# Fitting a minibinder to a charged helical surface of a Haloarcula protein

The site on the DUF7344 domain-containing protein from Haloarcula posed a problem of mixed chemistry. Its helices carried acidic and basic side chains, which prefer water, beside aromatic and aliphatic ones, which prefer burial. A binder had to accommodate both.

Target sequence: MNQHEQPAKTPQLSSEQLDTLLRALAAEPRRMIYTYLAEHDSATIAELTDVVVGWTKARGRATDACNWDETRTALHHRHLPVLAAAGIVSYDADQQTATLVSLPPSTAEVLATILELDGETDHGD

Starting minibinder, 63 residues: MSEDFLSPRLRRKLRRQRKDPAKHRRFLKALDFLRRMAKKLGWTDEEIDELQEAVFEVVFPGA

Backbone model:
Amino acid sequence: MNQHEQPAKTPQLSSEQLDTLLRALAAEPRRMIYTYLAEHDSATIAELTDVVVGWTKARGRATDACNWDETRTALHHRHLPVLAAAGIVSYDADQQTATLVSLPPSTAEVLATILELDGETDHGD
Amino acid sequence: MSEDFLSPRLRRKLRRQRKDPAKHRRFLKALDFLRRMAKKLGWTDEEIDELQEAVFEVVFPGA
């Protein structure tokens, strides 16, 4: 089938692919992981843990319990595998390194939109 | 990575944590990223300083 891009369309996402992408973006830690990797291309799980801990504090109130080791464990067992299954990240568990996967423009636009919406959360109180 | 963007208090606390230079550098990268994201969201410098202090306490517990 000849491919040509329509300005307002994202023609290459199946319903199942869209569902997977939306689930991958549903958690704040995963959105922050993507944002960090978009700037740095790759990072160790320790680097990502620092970032996720930081954003958890930024989005949570002072009473949120936040533990570095618990956060790292969640990244290793849940968040990075979910991003990898969605095709967003390549996670090498032996090297404990995550690398951004080159994404189609349509997928990148979805991620950018969700990050914009996430950024509109009230932080002043 | 320069520490100049940190408050004087946090910079002093971080300097006492130089036993692991890789962790120190990693942490500075994370704090700079968080600062830039918070600025995009309209956070004040005071709010960013508070965030960075809170993150320090999580990454360097008992420090």
């Amino acid at each position: 089938m000849n491919q040509h891009e329509q300005p307002a369309k994202t023609p290459q996402l199946s319903s199942e692919q869209l569902d997977t992408l939306l689930r991958a973006l549903a958690a704040e830690p995963r959105r922050m992981i993507y944002t960090y990797l978009a700037e740095h291309d790759s990072a160790t799980i320790a680097e990502l843990t620092d970032v996720v801990v930081g954003w958890t504090k930024a989005r949570g109130r002072a009473t949120d319990a936040c533990n570095w080791d618990e956060t790292r464990t969640a990244l290793h067992h849940r968040h990075l595998p979910v991003l990898a299954a969605a095709g967003i990240v390549s996670y090498d568990a032996d090297q404990q390194t995550a690398t951004l996967v080159s994404l189609p423009p349509s997928t990148a636009e979805v991620l950018a939109t969700i990050l914009e919406l996430d950024g509109e959360t009230d932080h002043g109180d | 990575m320069s520490e100049d963007f940190l408050s004087p208090r946090l910079r002093r606390k971080l300097r006492r944590q130089r036993k692991d230079p890789a962790k120190h550098r990693r942490f500075l990268k994370a704090l700079d990223f968080l600062r830039r994201m918070a600025k995009k969201l309209g956070w004040t410098d005071e709010e960013i300083d508070e965030l960075q202090e809170a993150v320090f306490e999580v990454v360097f517990p008992g420090a």

Every effect reported here, like every structure, was computed rather than measured. Each variant was built on the best design up to that point, called the reference, and compared with it. Residues belong to the binder unless identified as the target's.

## 1. V58W

Against the reference, the V58W variant lost heavily on predicted affinity. In helix 3, V58 had rested against target V53, C66, N67 and W68. With tryptophan there, the binder could not be placed reliably, so the new contacts were unknown. The indole was probably too large for a space that suited valine.

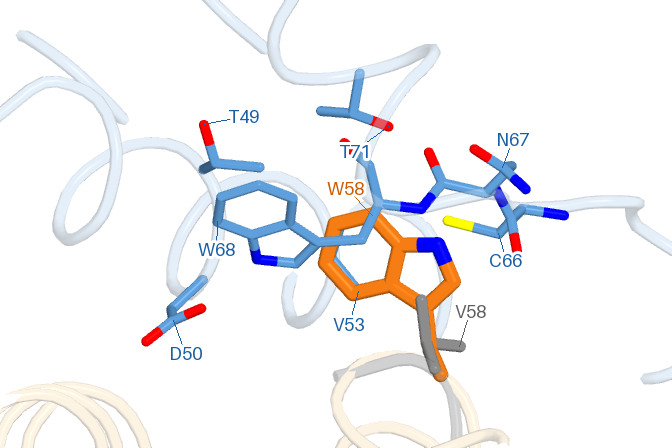
V58W is overlaid on the reference pose near target V53, C66, N67 and W68, with the old side chain gray, the new one orange and target residues blue. These views use one predicted model apiece and draw its polar contacts as dashes; some don't hold up in repeat predictions, and the text doesn't count them.

## 2. S7T

The S7T variant was predicted to bind the target better. Neither serine nor threonine at this loop position kept a contact with the target, so any effect was presumably indirect. Elsewhere, A30 and L34 gained packing against target V51, and A38 against target W55, while contacts with target E39, K57 and W68 were lost. These shifts did not clearly explain the gain. S7T was carried forward.

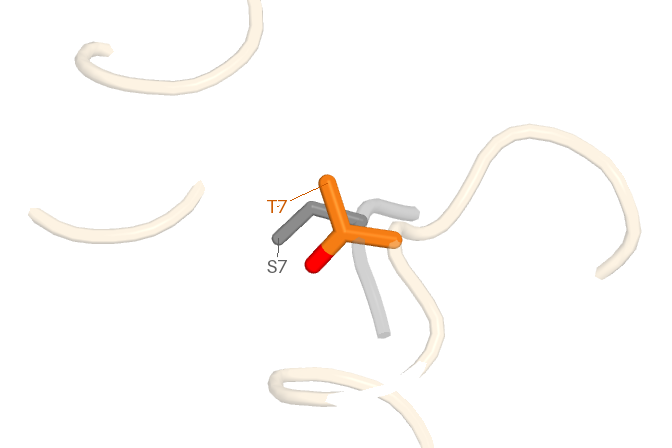
S7T is shown with no target residue close enough to draw.

## 3. K29L

The computed effect of K29L was unfavorable for binding. In helix 2, K29 had formed a salt bridge with target E47, whereas leucine only grazed target Y36, H40 and E47. Although F33 regained its contact with target E39, the edit apparently gave up a charge pair for little nonpolar burial.

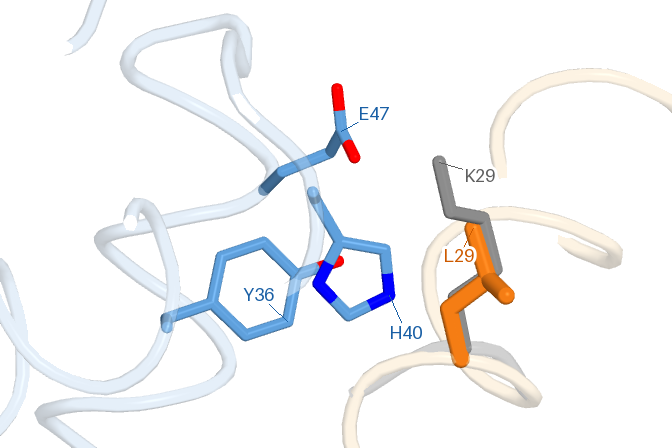
K29L is shown beside target Y36, H40 and E47.

## 4. V59K

The verdict on V59K was reduced binding in the prediction. V59, in helix 3, had lain against target D50. Lysine kept that contact, formed a salt bridge with the same aspartate and reached target W68. However, R26 lost its own bridge to target D50 and its packing against target A46 and D50. The new cation seemed to have displaced an existing partner, which shows why a new salt bridge need not be a net gain.

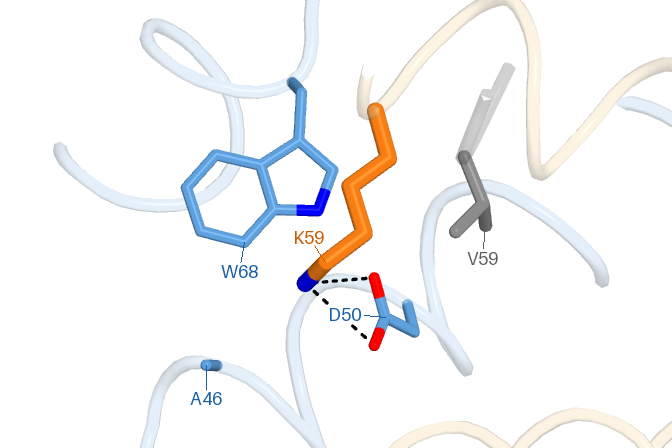
V59K is shown with target A46, D50 and W68.

## 5. F33Q

Incorporating F33Q was predicted to reduce affinity sharply. The phenyl ring had projected from helix 2 to sit among target T35, Y36 and V51, and the glutamine variant yielded no trustworthy binding arrangement. A flexible, polar amide was probably a poor substitute for a broad nonpolar face in this patch.

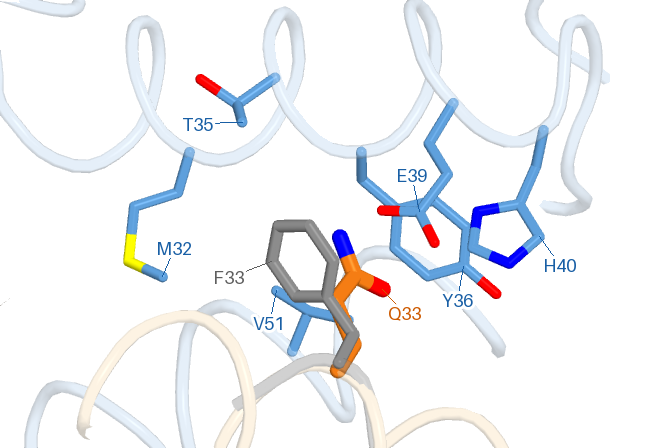
F33Q is overlaid on the reference pose among target T35, Y36, E39 and V51.

## 6. A54I

Against the reference, the A54I variant won on predicted affinity by a wide margin. Alanine in helix 3 had touched only target K57, while isoleucine covered both target K57 and A58. Lysine has a hydrocarbon stem beneath its charge, and this stem and the neighboring methyl group plausibly offered a nonpolar ledge for the branched side chain. Helix 2 also gained contacts with target H40 and E39 and lost some packing against target D50 and V51. The reference became S7T+A54I.

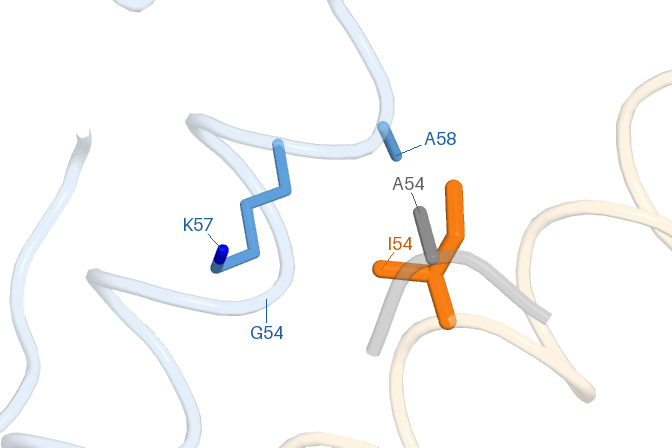
A54I is shown next to target G54, K57 and A58.

## 7. I54W

The I54W variant was expected to bind the target far worse. Tryptophan met target K57 and A58 just as isoleucine had, and L41 and L51 even gained contacts with target D122 and A58, respectively. The contacts therefore did not explain the loss. One possibility was that the large, rigid ring fitted the ledge poorly despite touching the same residues.

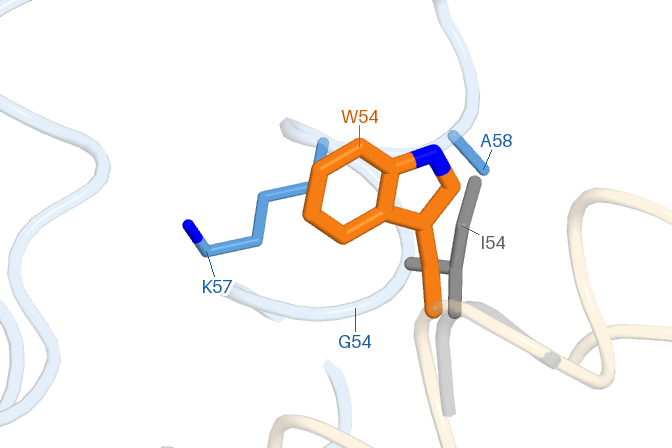
I54W is shown with target G54, K57 and A58.

## 8. W43M

For W43M, the modelled effect on binding was unfavorable. From the loop between helices 2 and 3, W43 had spanned target W55, A58 and R59. Methionine retained only target W55, although L51 picked up contacts with target W55 and A58. A narrow thioether chain apparently could not replace the broad coverage of an indole.

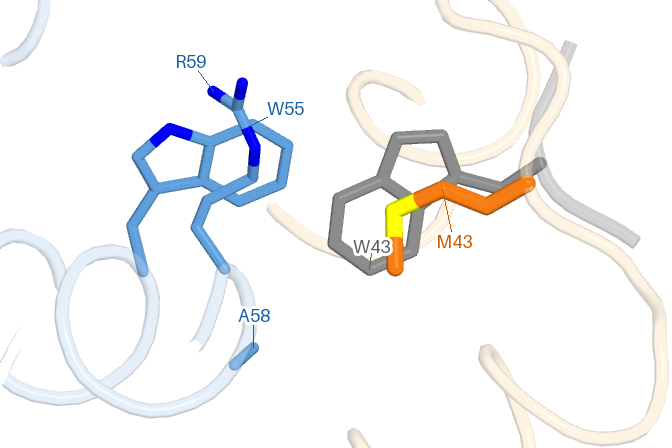
W43M is shown beside target W55, A58 and R59.

## 9. K40R

The verdict on K40R was essentially unchanged predicted binding. K40, in helix 2, had no lasting partner on the target, and arginine merely brushed target G119 and H123. Exchanging one cation for another at the rim seemed to matter little, and the reference kept lysine.

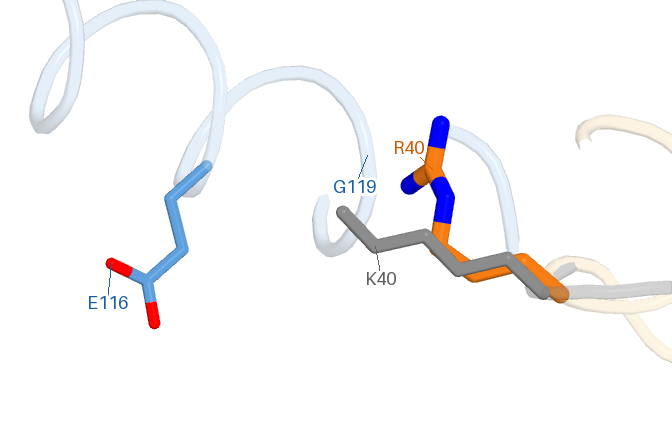
K40R is shown near target E116 and G119.

## 10. F33L

Incorporating F33L reduced the computed affinity. Phenylalanine had contacted target T35, Y36, E39 and V51, but leucine reached only target Y36. In addition, D32 came close to the like charge of target E39. Together with F33Q, this suggested that nonpolar character helped at position 33 but that the ring's size and shape were needed to fill the patch.

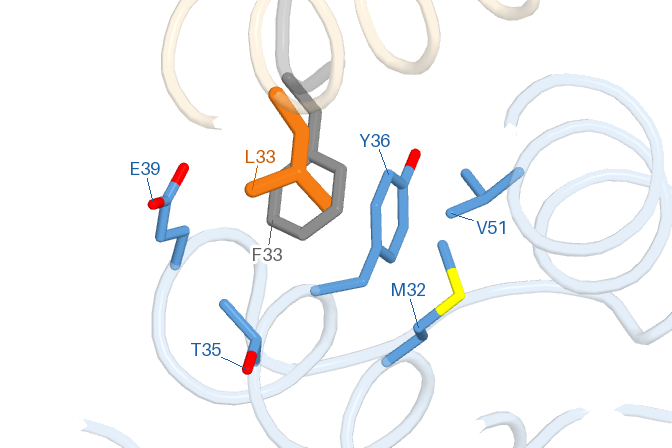
F33L is shown among target M32, T35, Y36, E39 and V51.

## 11. I54E

Against the reference, the I54E variant lost a great deal of predicted affinity. Glutamate might have paired with target K57, yet it only skimmed that residue, formed no salt bridge and gave up isoleucine's contact with target A58. Helix 2 contacts also rearranged, with L34 leaving target V51. The ledge seemed to favor close nonpolar packing over a complementary charge.

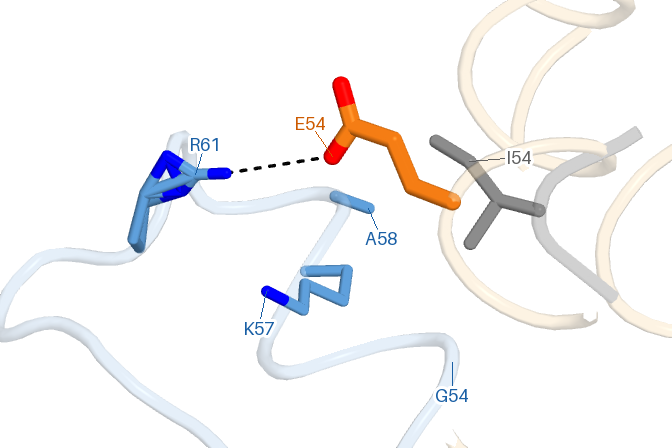
I54E is shown with target G54, K57, A58 and R61.

## 12. L31A

The L31A variant bound the target better in the prediction. Neither side chain at this helix 2 position made a persistent target contact. Elsewhere, L51 gained target A58, while R26 left target E47 and K29 left target H40. The smaller residue may have let the binder's helices settle differently, but the contacts established no cause. The reference became S7T+L31A+A54I.

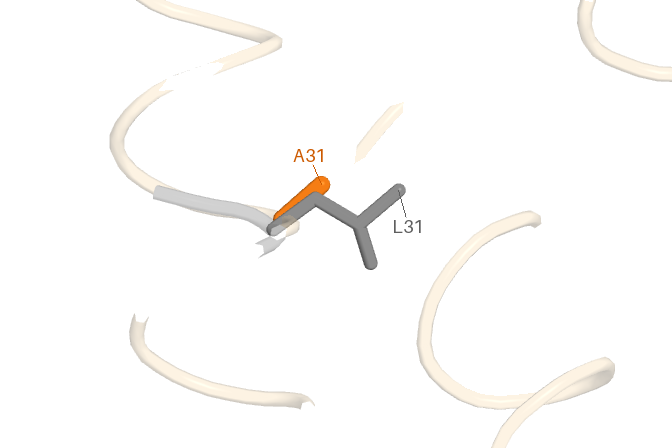
L31A is shown with no target residue near enough to appear.

## 13. L34Y

The predicted effect of L34Y was strongly unfavorable for binding. L34, in helix 2, had nestled against target V51, G54 and W55, where the glycine left room for a close approach. Tyrosine reached target M32 and hydrogen-bonded to the backbone of target V51 and W55, but lost target G54. Meanwhile, A38 lost target W55, and W43 lost target A58 and R59. The larger ring probably disturbed more packing than its hydrogen bonds could repay.

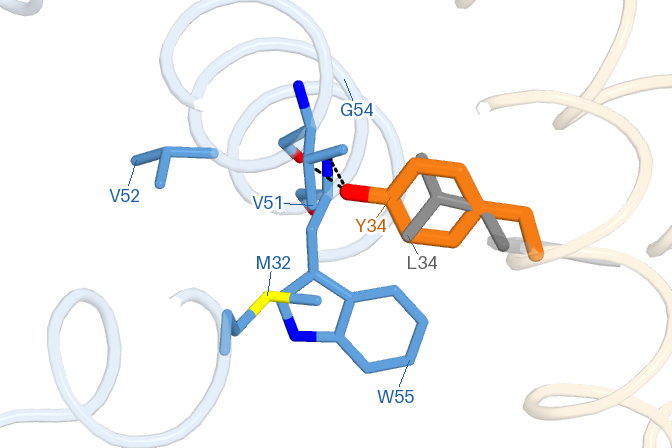
L34Y is shown against target M32, V51, G54 and W55.

## 14. L34Q

The computed verdict on L34Q was reduced binding. Glutamine kept leucine's contacts with target V51 and W55 and hydrogen-bonded to the backbone of target D50 and V51. It too lost target G54, and V59 came away from target D50. A buried amide must shed its water, and the new bonds probably did not cover that cost.

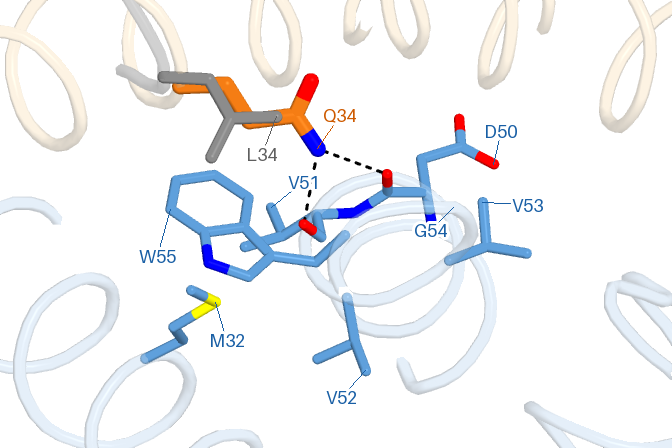
L34Q is shown with target D50, V51, G54 and W55.

## 15. M37Q

Incorporating M37Q did not appreciably alter predicted affinity. Methionine in helix 2 had leaned on target W55, whereas glutamine formed a hydrogen bond with target E39. Lying between an aromatic and an acidic partner, this position apparently traded one interaction for another of similar worth. Methionine stayed in the reference.

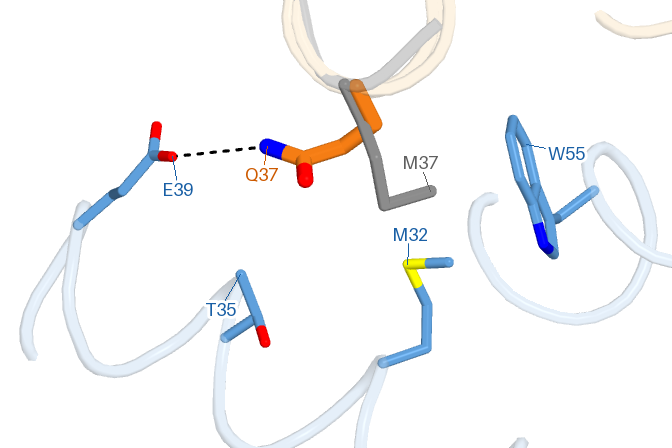
M37Q is shown among target M32, T35, E39 and W55.

## 16. I54A

Against the reference, the I54A variant lost on modelled affinity. Restoring the starting alanine replaced packing against target K57 and A58 with a glancing touch on the lysine alone. No other contacts changed, which supported the inference that isoleucine contributed through its own packing.

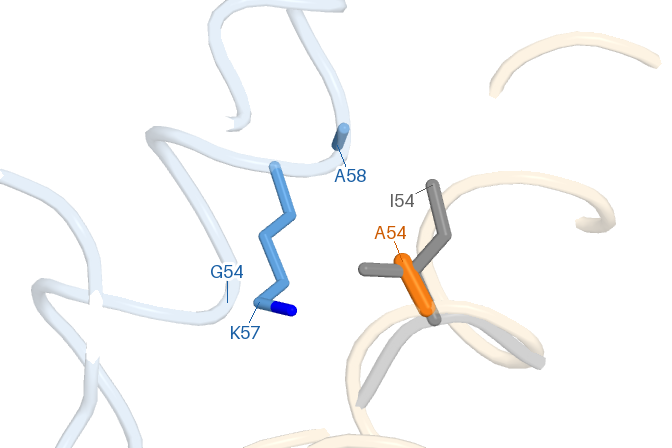
I54A is shown beside target G54, K57 and A58.

## 17. R36M

The R36M variant was predicted to bind the target about as well as the reference. R36, in helix 2, had formed a salt bridge with target E39, and methionine found no regular partner. Water competes well for exposed charges, which may explain why this bridge seemed dispensable. The edit was not carried forward.

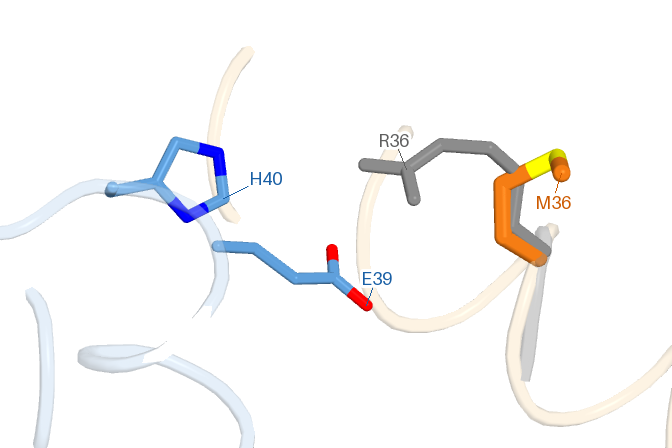
R36M is shown near target E39 and H40.

## The resulting design and the target's preferences

The best design overall was S7T+L31A+A54I, which had a confidently modelled interface and ranked far above the start in predicted binding.

Final sequence: MSEDFLTPRLRRKLRRQRKDPAKHRRFLKAADFLRRMAKKLGWTDEEIDELQEIVFEVVFPGA

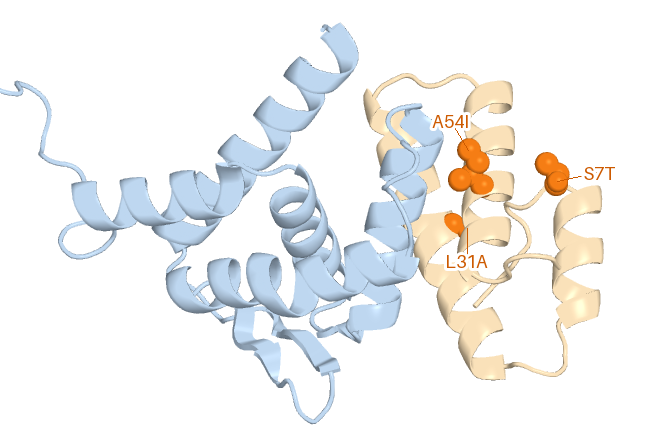
The whole final complex is shown with the target pale blue, the binder pale orange and the side chains of T7, A31 and I54 as orange spheres.

The predictions favored an interface carried by nonpolar side chains of well-matched size. Position 33 called for an aromatic ring against target T35, Y36 and V51, and position 34 for leucine over target V51, G54 and W55. Tryptophan suited position 43, across target W55, A58 and R59. Position 54 did best with a medium, branched side chain on target K57 and A58, and compact valine was preferred at 58 and 59. Away from the interface, threonine at 7 and alanine at 31 were favored for unresolved reasons.

Among the charges, the predictions favored keeping K29 paired with target E47 and, by inference, leaving target D50 to R26. Positions 36, 37 and 40 tolerated the edits tried. The changes to avoid were oversized rings at 34, 54 or 58, reduced coverage at 33, 43 or 54, a competing cation at 59, and polar replacements at 33, 34 or 54, even where a hydrogen bond or an opposite charge lay within reach.